Client: The target is a DUF3168 domain-containing protein from Ruminococcus: MSVLSKNLFTSIVGMFNEIIPAYFEDAAQDNEPIYCVINSPIRTGITDEDAELIAFYVDVYGNDKLFDNGEDIIDVCDNLRNRLNKSIIKALQLSGHLNFEKETPLQEAEFDINHRRQEWTARVFYYNKEGD

The starting minibinder is: SFEVLEILLNFELLYGLTEEQFNKMYEIYEAAVEKYEDESEDEDEEEVDMKIFKMMIKLVNKFARFKRENDDPEDEDEIFDELEELVEKSN

Structure prediction before any mutation:
């Protein structure tokens, strides 16, 4: 993965990590009552203005055995959407913003684990180097 | 390496780092790169690269949460010890 892609996803994961613990394509986190994982990024197109469109999942997990009475996975997902939809991505040599697309509840094999999948897109403009 | 430096400059942009914090994160990240490259003789180069990036995300996110939650400089040595331990225990 290029350094530009690494900086993009470091910044995106960081934006989610400001709200709940966030990881990139990683294993389950046993000791956290609620966390998210940024998964399966895919380039879906390029706009007329040379912005790249990138789709990805944000998988939000909640563990009822560790859950504090003050947190609900649906409320957390609503908070992620409300705070981050249309937010500016800050990173070296690029700019962009996030768009929320939809959310789907998913079933886990473990009864105490709640899972919701959010679908997001990033619209990214890379600062091009001259002189090729 | 140049890639490690550029990634940490992006992290500094996001969170702000003192010179001492930056230098320590650089040392920890370079140690992770060396470990994975030395231990991965039979692995695909792209798989090793992704393992290093996933580890880097854990390191920077853990440090970012520490900065947000703590003002005590004595705790800073403990967080760096934890980050070093994460690198040592990784496979």

Consultant: Every structure and outcome here is a computed prediction, with no lab measurement behind it.

Client: What happens with Glu6Asp, Leu9Phe and Met50Asp in the binder?

Consultant: On the target, Glu6 rests against Val3, Leu9 grazes Leu92, and Met50 packs on Met1 and Phe24. Predicted binding is weaker, so the starting design remains the baseline. Positions 6 and 9 keep their contacts, but Asp50 loses Phe24 and hardly reaches Met1. A short, charged side chain probably suits that hydrophobic patch poorly.

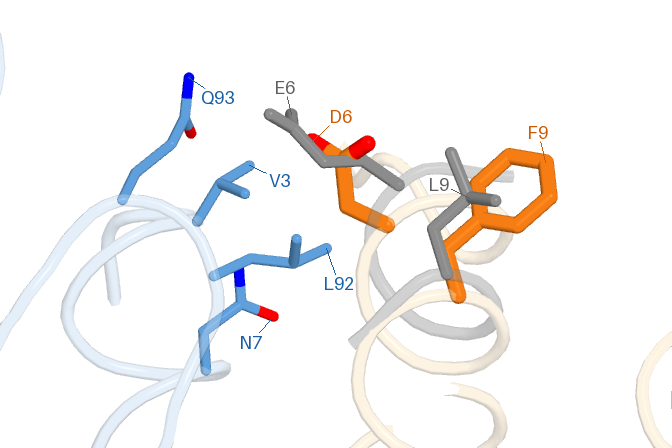
Glu6Asp and Leu9Phe near target Val3, Asn7 and Leu92, with old side chains gray, new ones orange and target residues blue. The close-ups each come from a single predicted structure, whose polar contacts are dashed; a bond that most other predictions lack is treated as absent in the text.

Client: What about Leu14Asn, Tyr15Ser and Lys58Arg?

Consultant: Leu14 lies against the target's Ser11 and Lys90, Tyr15 skims Gly14 and Glu18, and Lys58 touches Tyr23 and forms a salt bridge with Asp26. This variant is predicted to bind better and becomes the baseline. Asn14 hydrogen-bonds to Ser11 and the Lys90 backbone, Arg58 keeps the bridge and adds a hydrogen bond to Gln29, and Ser15 makes no lasting contact. The added polar bonds may explain the gain, though no substitution is isolated.

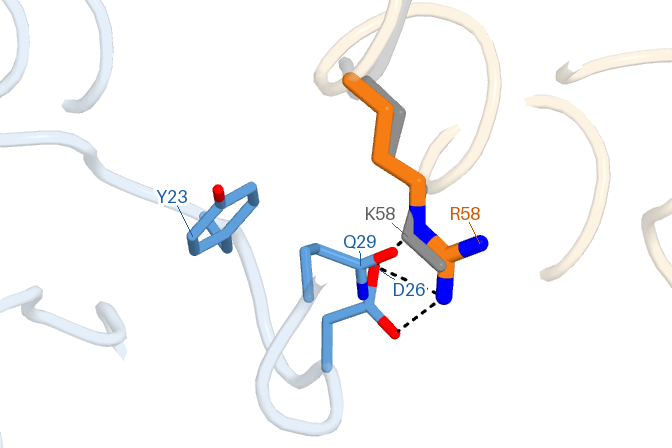
Lys58Arg beside target Tyr23, Asp26 and Gln29.

Client: And Leu9Glu, Lys54Glu and Arg58Lys?

Consultant: Leu9 is peripheral, Lys54 packs on the target's Glu25 and bonds to its backbone, and Arg58 engages Tyr23, Asp26 and Gln29. Predicted binding is much weaker, with no reliable placement of the binder. Glu54 would bring negative charge toward Glu25 and Asp26, so repulsion is a plausible contributor.

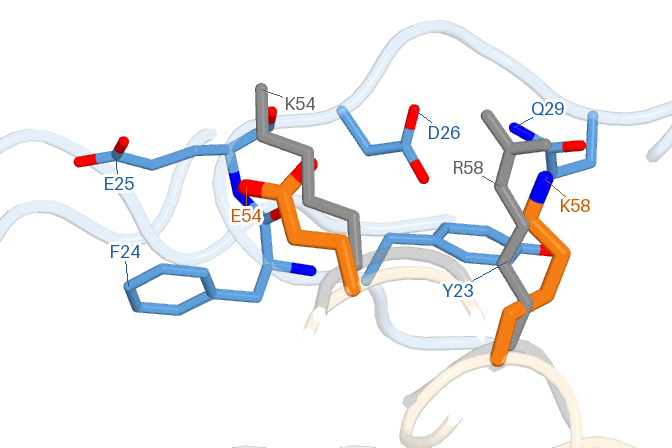
Arg58Lys and Lys54Glu overlaid on the baseline pose, near target Tyr23, Phe24, Glu25, Asp26 and Gln29.

Client: How do Leu13Glu and Arg68Lys fare?

Consultant: Leu13 sits on the target's Ala91, while Arg68 bonds to the Asn17 backbone and pairs with Glu18. The change is expected to hurt. Glu13 only brushes Leu92, and Lys68 trades arginine's contacts for a hydrogen bond to the Glu18 backbone. Losing either the nonpolar packing or the salt bridge could be responsible.

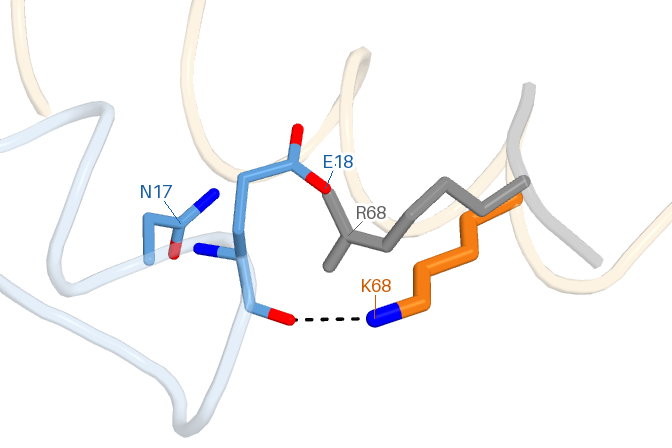
Arg68Lys beside target Asn17 and Glu18.

Client: Suppose the substitutions are Arg58Gly and Arg65Ile?

Consultant: Arg58 holds the bridge to the target's Asp26, and Arg65 lies along Asn17 and Pro21. This variant is predicted to bind worse. Ile65 retains both contacts, but Gly58 loses all of its own. Glycine also tends to destabilize helices, making it the likelier cause.

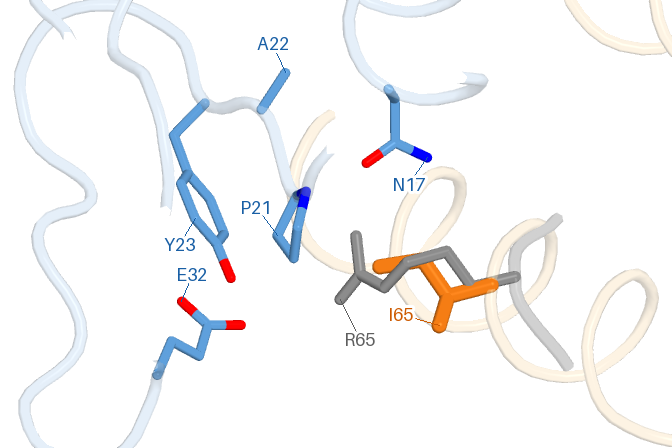
Arg65Ile near target Asn17, Pro21, Ala22, Tyr23 and Glu32.

Client: What if Glu6Asp is paired with Arg65Glu?

Consultant: Glu6 touches the target's Val3, and Arg65 covers Asn17 and Pro21. Predicted binding is weaker. Asp6 still reaches Val3, whereas Glu65 loses Pro21 and scarcely meets Asn17. Lost packing may matter, as may negative charge near the target's Glu32.

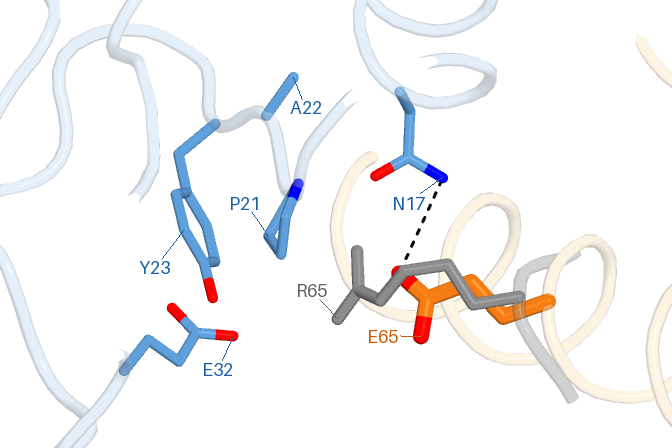
Arg65Glu with target Asn17, Pro21, Ala22, Tyr23 and Glu32.

Client: What do Met56Tyr and Asn61Ser do?

Consultant: Met56 has no consistent target contact. Asn61 packs on the target's Asn17 and hydrogen-bonds to it and to the Ala22 backbone. Predicted binding is stronger, and this variant becomes the baseline, keeping Asn14, Ser15 and Arg58. Tyr56 reaches the target's Thr10, while the smaller Ser61 preserves both hydrogen bonds. The ring plausibly adds buried surface, but either substitution could deserve the credit.

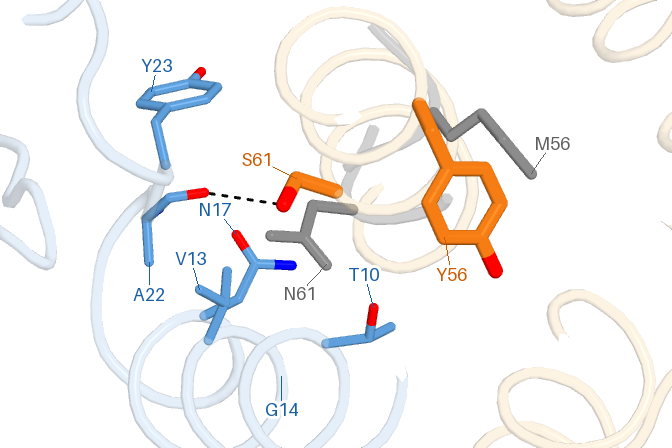
Asn61Ser and Met56Tyr among target Thr10, Val13, Gly14, Asn17, Ala22 and Tyr23.

Client: How about Glu6Asn with Ile57Leu?

Consultant: Glu6 contacts the target's Val3, and Ile57 nestles among Thr10, Val13, Tyr23 and Phe24. The pair is expected to hurt. Asn6 exchanges Val3 for a hydrogen bond to Asn7, and Leu57 loses Tyr23. Leucine branches farther from the backbone and may fill this site less well.

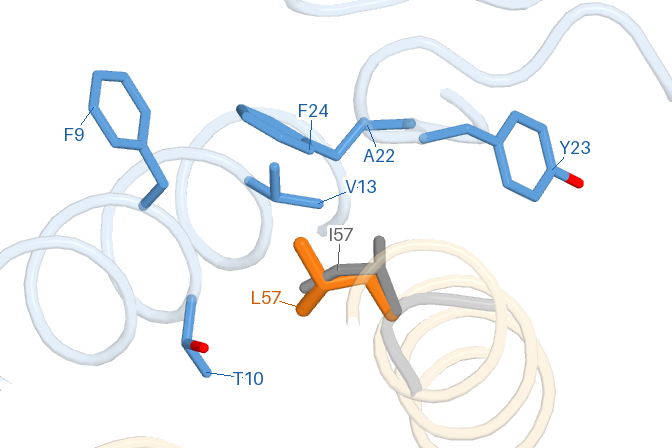
Ile57Leu among target Phe9, Thr10, Val13, Ala22, Tyr23 and Phe24.

Client: And Asn10Ile with Ile57Leu?

Consultant: Ile57 fills that same site. Asn10 hydrogen-bonds to the target's Ser11 and the backbones of Asn7 and Leu92, and also packs against Ala91. The variant is predicted to bind worse. Ile10 has no stable contact, Leu57 again misses Tyr23, and the binder's Leu13 and Asn14 lose contacts too. This suggests that Asn10 anchors its stretch of the first helix.

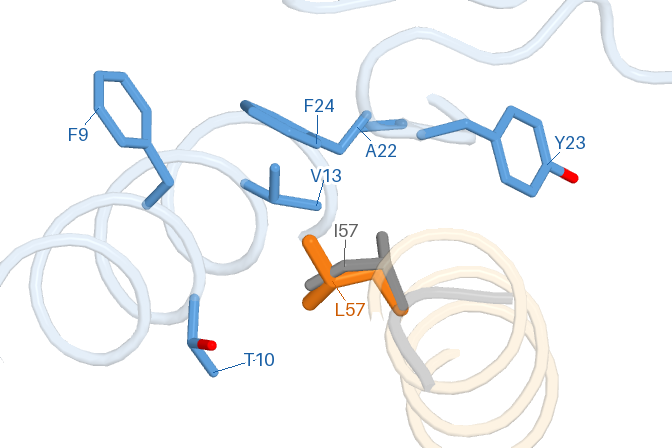
Ile57Leu with target Phe9, Thr10, Val13, Ala22, Tyr23 and Phe24.

Client: What about Leu9Glu, Asn10Ile and Ile57Leu together?

Consultant: Leu9 grazes the target's Leu92, Asn10 supplies its hydrogen bonds, and Ile57 occupies the site by Phe24. Predicted binding is far weaker. Glu9 packs on Leu92, Leu57 lacks Tyr23, and Ile10 now lies against the target's Asn7, Thr10, Ser11 and Ala91. That packing apparently cannot replace the hydrogen bonds. The outcome is worse than without Leu9Glu, perhaps because a charge sits poorly beside Leu92.

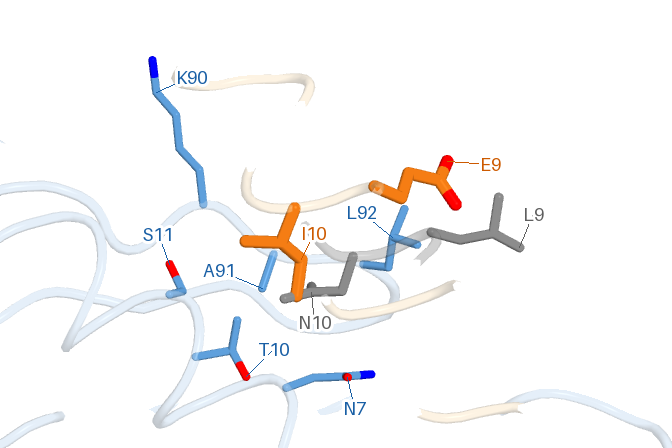
Asn10Ile and Leu9Glu near target Asn7, Thr10, Ser11, Lys90, Ala91 and Leu92.

Client: What comes of Tyr26Lys and Glu45Gly?

Consultant: Tyr26, in the binder's second helix, and Glu45, in its third, have no regular contact with the target. The pair is expected to hurt greatly. Neither new residue makes contact, yet the binder shifts, and its Glu3 and Ile7 lose their hold on the target's Val3 and Lys6. Direct contacts don't explain this, though the binder's own fold may be disturbed.

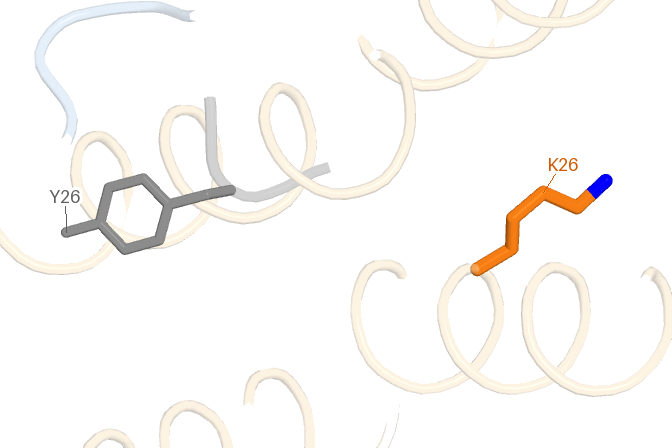
Tyr26Lys with the baseline binder overlaid on the new pose, and no target residue near enough to draw.

Client: And Asn10Ile with Lys24Arg?

Consultant: Asn10 ties together the target's Asn7, Ser11 and Leu92, while the binder's Lys24 is outside the interface. Predicted binding is weaker. Neither replacement holds a contact, the binder's Leu13 lets go of Ala91 and Leu92, and Asn14 loses its bond to Ser11. Since Lys24Arg is conservative, losing Asn10 is the more probable cause.

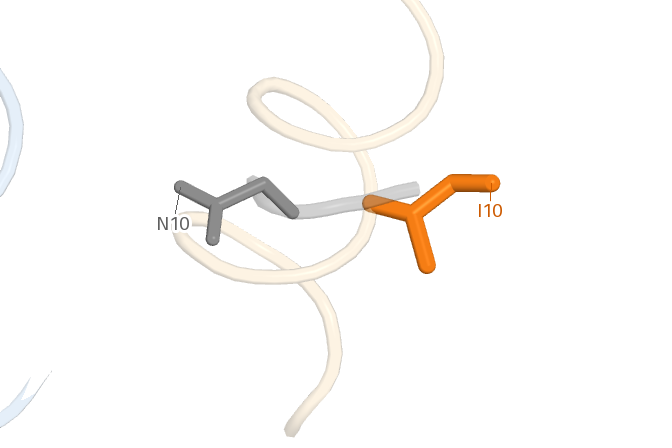
Asn10Ile with the baseline binder overlaid on the new pose, and no target residue within drawing range.

Client: How do Asn14Ser, Ile57Tyr and Arg68His turn out?

Consultant: Asn14 bonds to the target's Ser11 and Lys90, Ile57 packs between Thr10 and Phe24, and Arg68 grips Asn17 and Glu18. This variant is predicted to bind much worse, and its position on the target is uncertain. Tyrosine may be too bulky at 57, while serine and histidine may fall short of their polar partners.

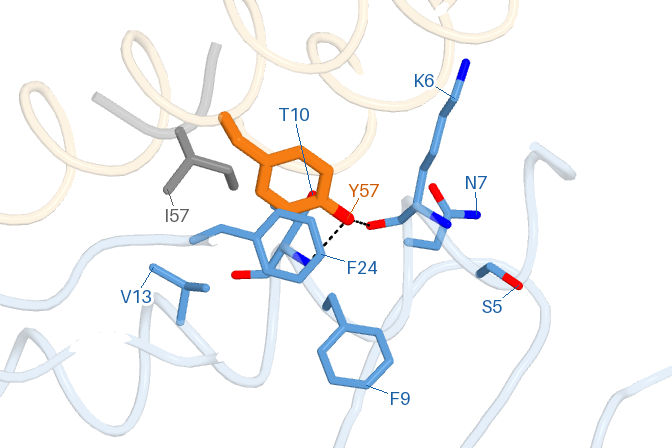
Ile57Tyr with target Ser5, Lys6, Asn7, Phe9, Thr10, Val13 and Phe24.

Client: What about Leu13Ile and Ile57Leu?

Consultant: Leu13 covers the target's Ala91 and Leu92, and Ile57 meets Thr10, Val13, Tyr23 and Phe24. Predicted binding is much weaker. Ile13 keeps both partners and Leu57 loses only Tyr23, so the contacts hardly account for so large a drop. Side-chain shape may matter even when size and hydrophobicity are unchanged.

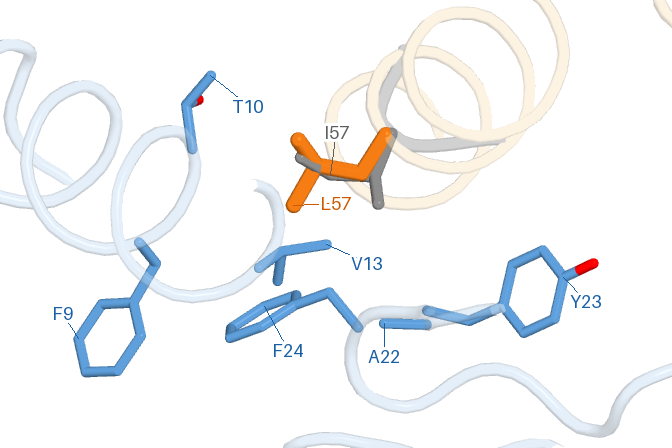
Ile57Leu beside target Phe9, Thr10, Val13, Ala22, Tyr23 and Phe24.

Client: And Leu9Ala, Lys54Phe and Arg65Asn?

Consultant: Leu9 skims the target's Leu92, Lys54 bonds to the Glu25 backbone, and Arg65 bonds to the Asn17 backbone while resting on Pro21. The set is expected to hurt badly. Ala9 stays marginal, Phe54 packs on Phe24 and Glu25 without the hydrogen bond, and Asn65 keeps only Pro21. The binder's Ser61 also loses its bond to Asn17. The new aromatic packing seemingly cannot offset these losses.

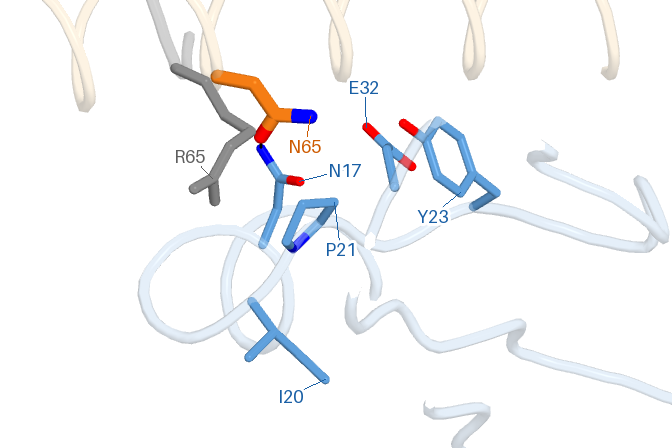
Arg65Asn near target Asn17, Ile20, Pro21, Tyr23 and Glu32.

Client: What happens with Asp49Thr and Arg65Lys?

Consultant: Asp49 bonds to the backbone of the target's Met1 and forms a salt bridge with Lys6, while Arg65 engages Asn17 and Pro21. Predicted binding is far weaker, and no dependable pose emerges. Threonine cannot form the bridge, and lysine offers fewer hydrogen-bond donors than arginine, so either could contribute.

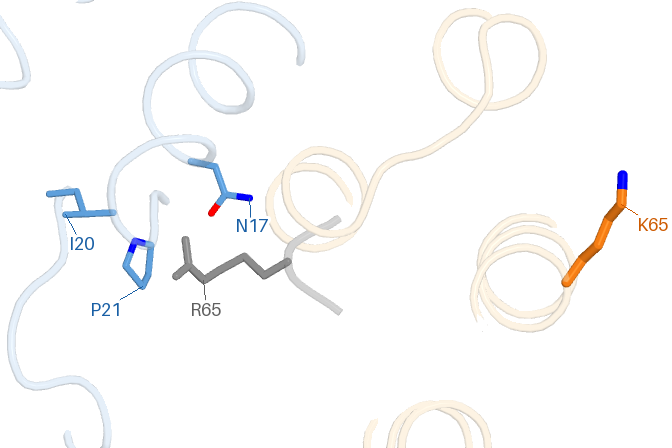
Arg65Lys overlaid on the baseline pose, beside target Asn17, Ile20 and Pro21.

Client: Which design comes out best overall?

Consultant: The one carrying Leu14Asn, Tyr15Ser, Met56Tyr, Lys58Arg and Asn61Ser. It is predicted to bind far better than the starting design, and its interface is modelled with confidence. Its sequence is: SFEVLEILLNFELNSGLTEEQFNKMYEIYEAAVEKYEDESEDEDEEEVDMKIFKMYIRLVSKFARFKRENDDPEDEDEIFDELEELVEKSN

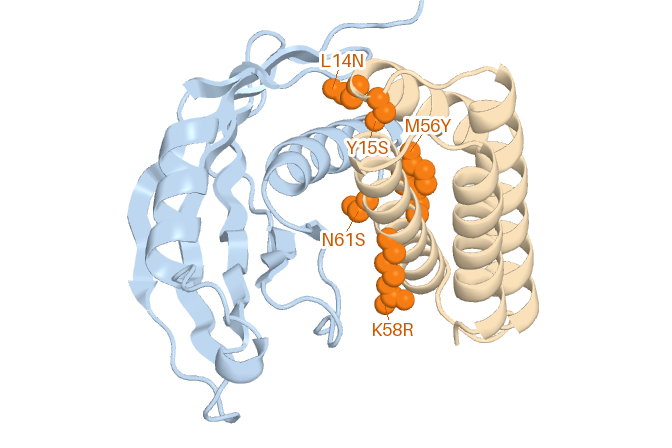
The whole final complex, with the target pale blue, the binder pale orange and side chains that differ from the start as orange spheres.

Client: So what does this target want from a binder?

Consultant: The predictions favor a hydrophobic center with polar edges, presented by the binder's first and third helices. In the center, Met50, Phe53 and Ile57 cover the target's Phe24, and Tyr56 joins Ile57 against Thr10. On the first helix, asparagines at 10 and 14 bond to the target's Ser11 and the backbone of the loop from Lys90 to Leu92, with Leu13 packed alongside.

Around the edges, the favored charges complement the target's: Glu3 and Asp49 face its Lys6, Lys54 and Arg58 face Glu25 and Asp26, and Arg68 faces Glu18. Ser61 and Arg65 add hydrogen bonds around the target's Asn17.

The predictions argue against acidic side chains at 9, 13, 50, 54 or 65, isoleucine at 10, leucine or tyrosine at 57, and glycine in the third helix. These substitutions all come in combinations, so each warning is an inference, best supported where it recurs, as at 10 and 57.